Our target was ribose-5-phosphate isomerase from Clostridiaceae, possibly a single domain of it: MSIEEKYELIIRAICEVKGIEKDDIFTILKDNNCKYLLFLMMRKYKCNYTDRVKEKLNINNNRTINTNLKKAKEKFLINRDFRETYFEISNLVQNEIKKTGEKIS

Our starting point was this 83-residue minibinder: NEEDEEDEKTLNNLEYMLEILEDMLEMADEDSLDYGSLMNLVDAIFQKAKKIFKKTGGSKRARKIMKMAKKIYRKLKRKAKKQ

The site was helical, with the target's F76, L77, Y86 and F87 offering a hydrophobic surface and its R43, K44, K70, K73 and R83 supplying positive charge. Each mutant was built on the best design so far, the incumbent, and compared with it. Every structure and binding outcome here was computed, and none was measured.

We began with L38K, in the binder's second helix. In summary, predicted binding went sharply downward. L38 had packed against target L77, whereas lysine found no steady partner. Elsewhere, binder D23 stopped packing on target K73, and binder D31 came near the like-charged target E74. Putting a charge where a hydrophobic contact had been probably unsettled the fit.

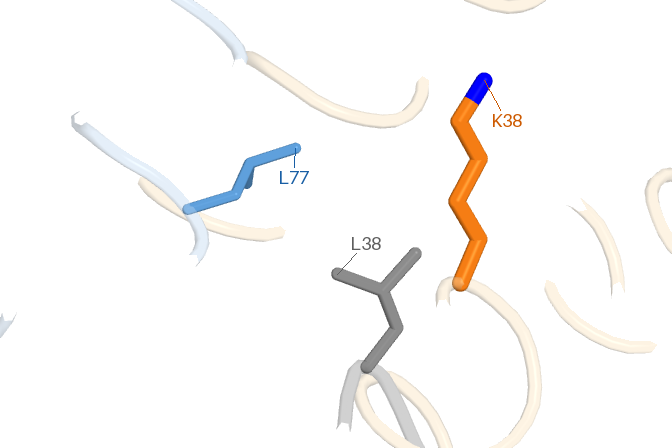
L38K beside target L77, with the old side chain gray, the new one orange and target residues blue. Throughout, dashed lines are the polar contacts of just the one model drawn; the text goes by what most predictions agree on, which may be fewer bonds.

Next came Y16F, in the first helix, which I'd call a predicted winner for binding. Phenylalanine kept tyrosine's packing against target K44, F76 and Y86 while giving up the hydrogen bond to Y86. Binder E19 gained a salt bridge to target R43, and binder I20 now packed against that arginine too. Perhaps the ring settled better without its hydroxyl. This became the incumbent.

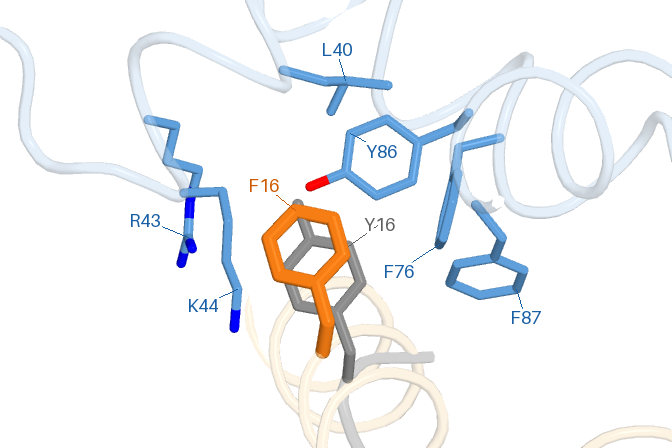
Y16F among target K44, F76, Y86 and F87.

My read on K9M with I20D, both in the first helix: probably a large loss in predicted affinity. The binder adopted a different pose, and position 9 lost its hydrogen bond to target N95. I20 had nestled among target R43, K73, F76 and L77; aspartate instead made a salt bridge to K44 and a hydrogen bond to Y86. I suspect the lost hydrophobic packing, though the substitutions weren't separated.

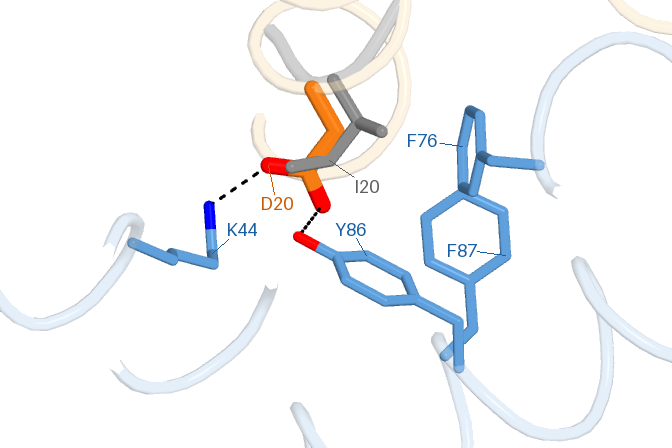
I20D near target K44, F76, Y86 and F87, with the old binder laid onto the new pose.

At a quick pass, D23Q, also in the first helix, seemed to hurt modelled binding. Aspartate's salt bridges to target R43 and K73 became hydrogen bonds, and binder E19 and I20 lost their contacts with R43. A neutral amide was apparently a poorer match for these positive neighbours.

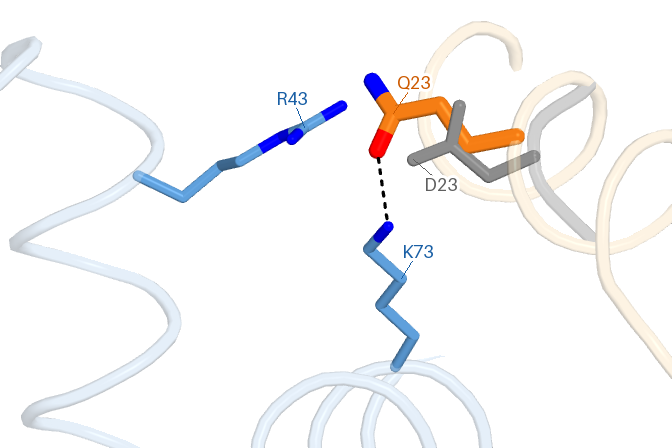
D23Q with target R43 and K73.

For E5D with M17R, along the same helix, the predicted direction of binding was steeply downward. The mutant could not be placed with confidence. Binder E5 had formed a salt bridge with target K98, and M17 had lain against target F76, R83 and F87. Arginine might repel R83, but the shorter acid at position 5 could also have contributed.

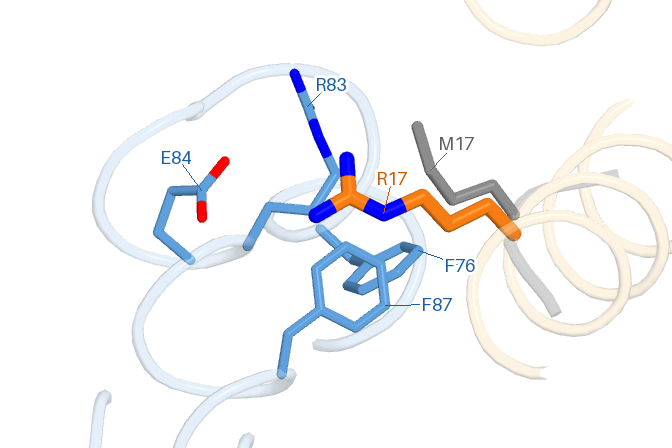
M17R by target F76, R83 and F87, laid onto the incumbent's pose.

I'd call I20K a heavy loser for predicted binding. No reliable pose emerged. Lysine would presumably bring a charge against the target's hydrophobic F76 and L77, with positive R43 and K73 close by.

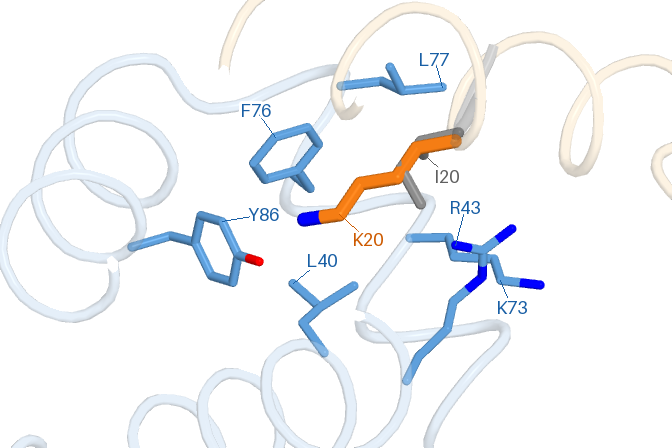
I20K among target R43, K73, F76 and L77, laid onto the incumbent's pose.

Here's how I read M24D, late in the first helix: a likely loss in computed affinity. Methionine had reached across target K73, E74 and L77, while aspartate touched only L77. It was probably too short, and its charge ill suited to E74.

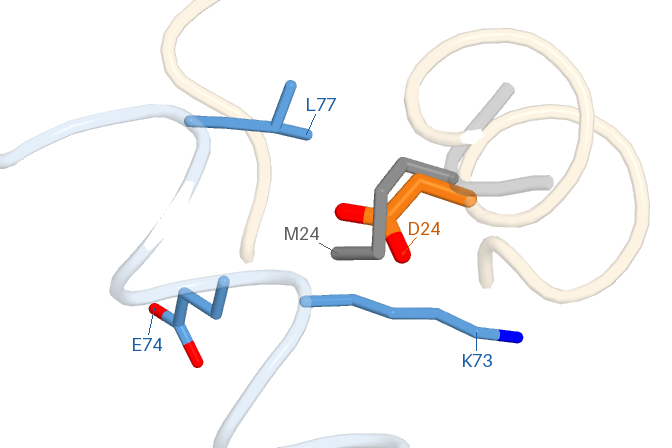
M24D against target K73, E74 and L77.

On a quick look, D29M, in the loop, seemed neutral for predicted binding. Aspartate had only grazed target K70 in this incumbent, and methionine packed against it. That extra packing bought nothing evident, so the incumbent stayed.

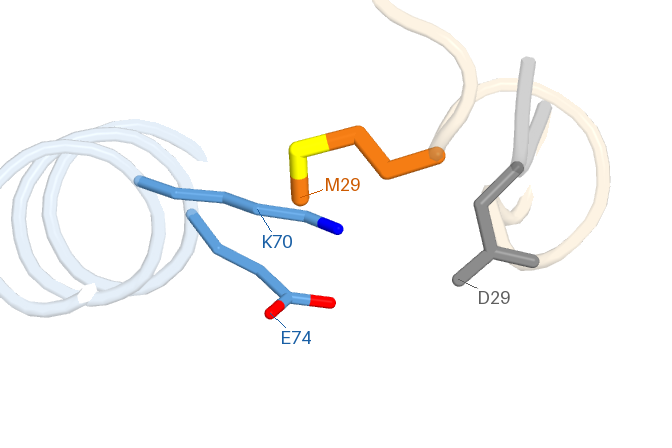
D29M near target K70 and E74.

The summary for E5W with F16L: modelled binding fell a long way. There was no trustworthy pose. Tryptophan removed the acid that had paired with target K98, and leucine replaced the ring lying against target K44, F76 and Y86. Either could have been responsible.

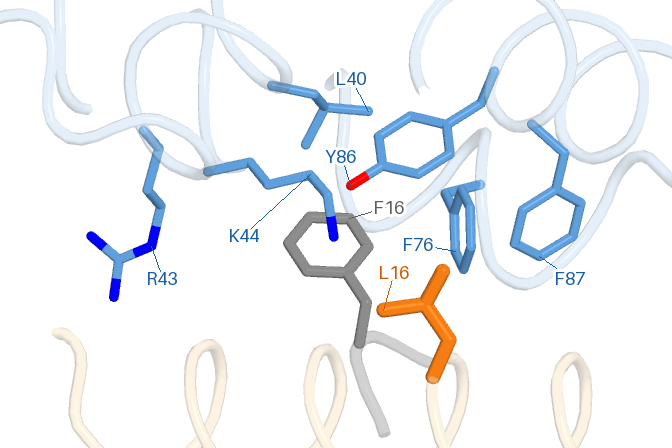
F16L among target K44, F76, Y86 and F87.

M17E with M39L I'd count as a winner for predicted binding. Glutamate kept methionine's packing on target F76, R83 and F87 and added a salt bridge to R83. Position 39, in the second helix, had no steady target contact before or after. Elsewhere, binder F16, E19 and L41 gained packing on target F87, R43 and L77, respectively. The salt bridge is a tempting explanation, but neither substitution was tested alone. Both went into the new incumbent.

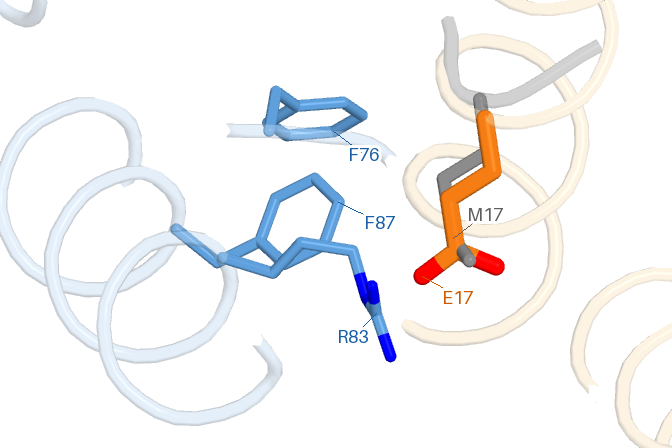
M17E with target F76, R83 and F87.

My reading of D34E, in the loop, was a large drop in expected affinity. Aspartate had merely brushed target I78, yet with glutamate the binder had no dependable pose. The contacts don't explain this one.

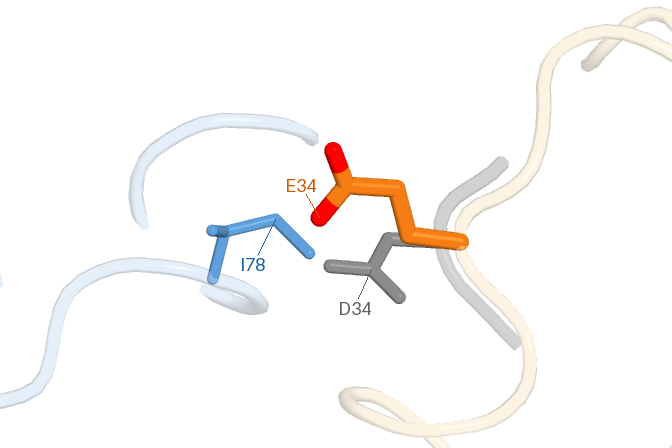
D34E near target I78, laid onto the incumbent's pose.

Taken quickly, I20Q with D29Y seemed to hurt predicted binding badly. Again the placement was uncertain. Glutamine made position 20 polar, and tyrosine removed the salt bridge that binder D29 made with target K70 in this incumbent. Methionine's earlier tolerance at 29 points toward position 20, without proving it.

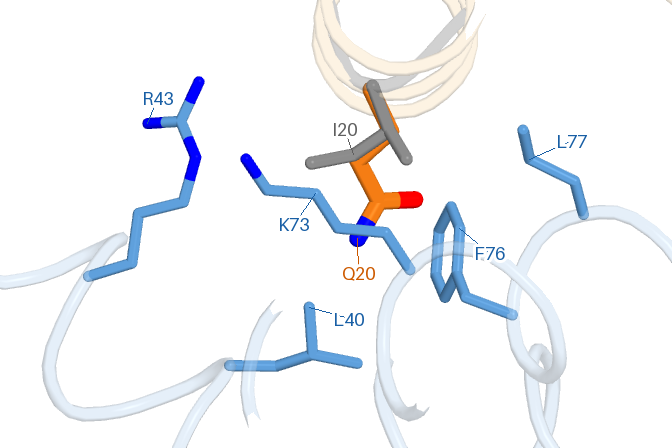
I20Q among target R43, K73, F76 and L77, laid onto the incumbent's pose.

To sum up D23E, predicted binding moved neither way. Glutamate preserved the salt bridges to target R43 and K73, although its packing on K73 and binder E19's on R43 fell away. Set beside D23Q, this suggested that charge mattered more than length. The incumbent kept its aspartate.

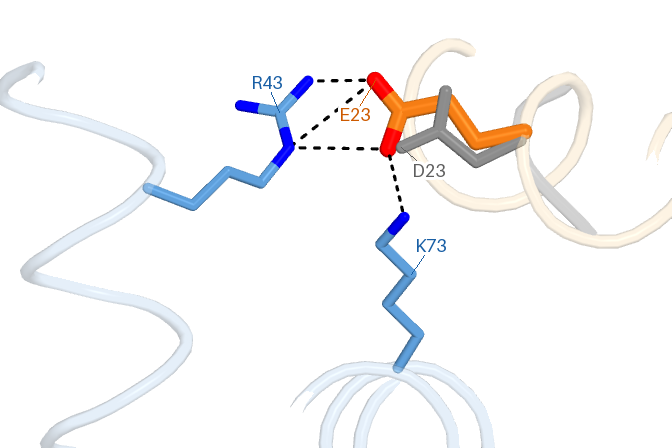
D23E with target R43 and K73.

I20K came up again on the updated incumbent, and I'd again call it a big predicted loser for binding. Isoleucine's packing on target R43, K73, F76 and L77 gave way to no convincing pose; M17E and M39L had not made lysine tolerable.

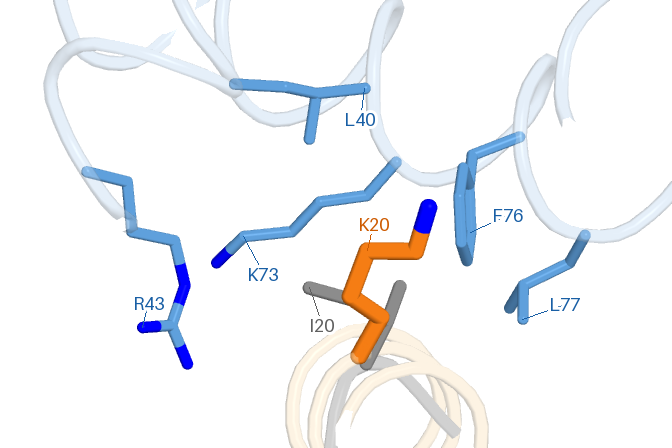
I20K beside target R43, K73, F76 and L77, laid onto the updated incumbent's pose.

Here's my take on I20W: probably a severe loss in modelled affinity. The binding pose was left unresolved. Tryptophan is largely hydrophobic, but may simply have been too bulky for the space isoleucine filled by target F76 and L77.

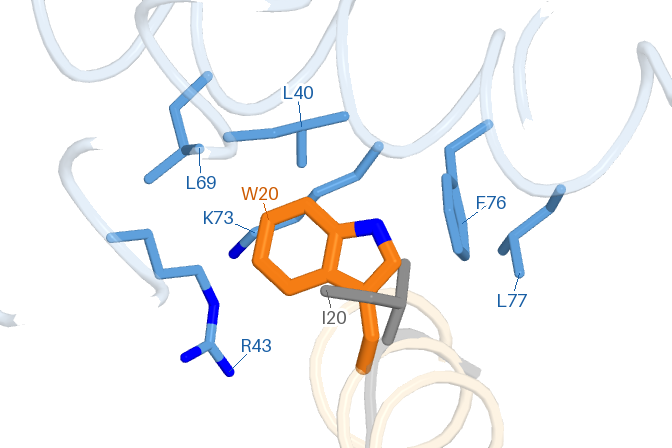
I20W among target R43, K73, F76 and L77, laid onto the incumbent's pose.

In brief, I20M with D23E seemed to do great harm to predicted binding. Methionine still packed on target K73, F76 and L77 but missed R43, while glutamate held its salt bridges. Binder F16 lost target K44 and binder E19 lost R43, though binder S37 gained packing on target I78. Since D23E alone had been neutral, methionine was the likely cause, suggesting that isoleucine's compact, branched shape mattered.

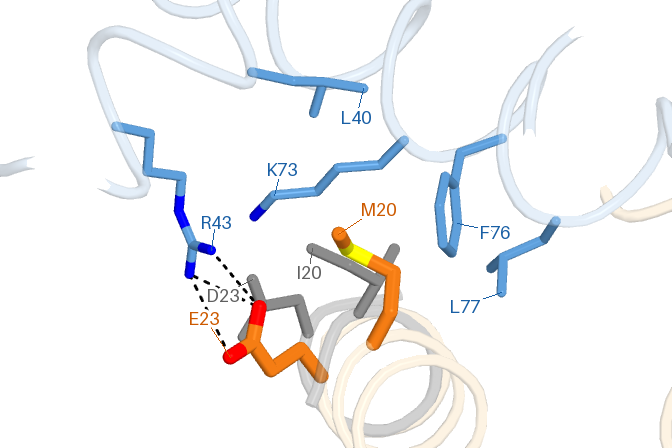
I20M and D23E with target R43, K73, F76 and L77.

The summary line for S37A, in the second helix, was no real change in computed binding. Serine and alanine each only skimmed target I78, so the hydroxyl apparently contributed little. The incumbent stayed.

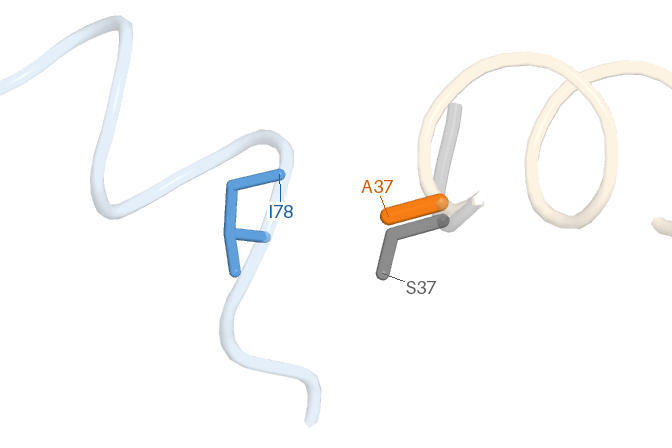
S37A beside target I78.

The overall best design therefore carried Y16F, M17E and M39L, with a confidently modelled interface and far better predicted binding than the start.

Here is its sequence: NEEDEEDEKTLNNLEFELEILEDMLEMADEDSLDYGSLLNLVDAIFQKAKKIFKKTGGSKRARKIMKMAKKIYRKLKRKAKKQ

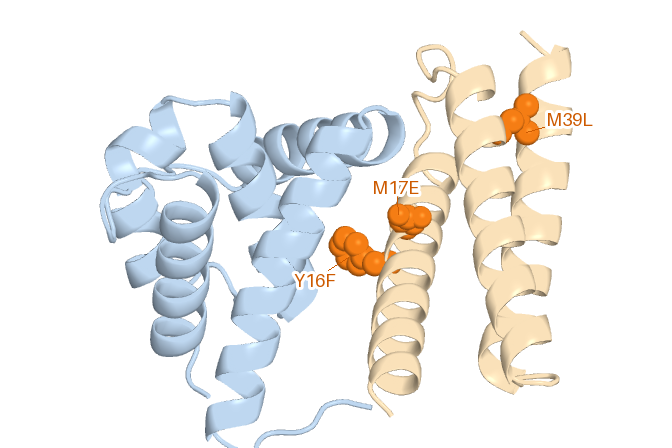
The final complex, with the target pale blue, the binder pale orange and side chains that differ from the start as orange spheres.

So what does this target want? The predictions favor a closely fitted hydrophobic centre. That means isoleucine at binder position 20, against target F76 and L77, and phenylalanine at 16, against F76, Y86 and F87. It also means methionine at 24 and leucine at 38 covering target L77, supported by binder L21 and L41.

Around that centre, they favor acids facing the target's positive residues: aspartate or glutamate at binder position 23 for R43 and K73, E19 for R43 and, less certainly, E17 for R83. Position 29 accepted methionine and 37 accepted alanine. The predictions argue against charge at 24 or 38, a neutral amide at 23 and lengthening the aspartate at 34. Above all, they favor leaving I20 alone, since every mutant that replaced it fared far worse.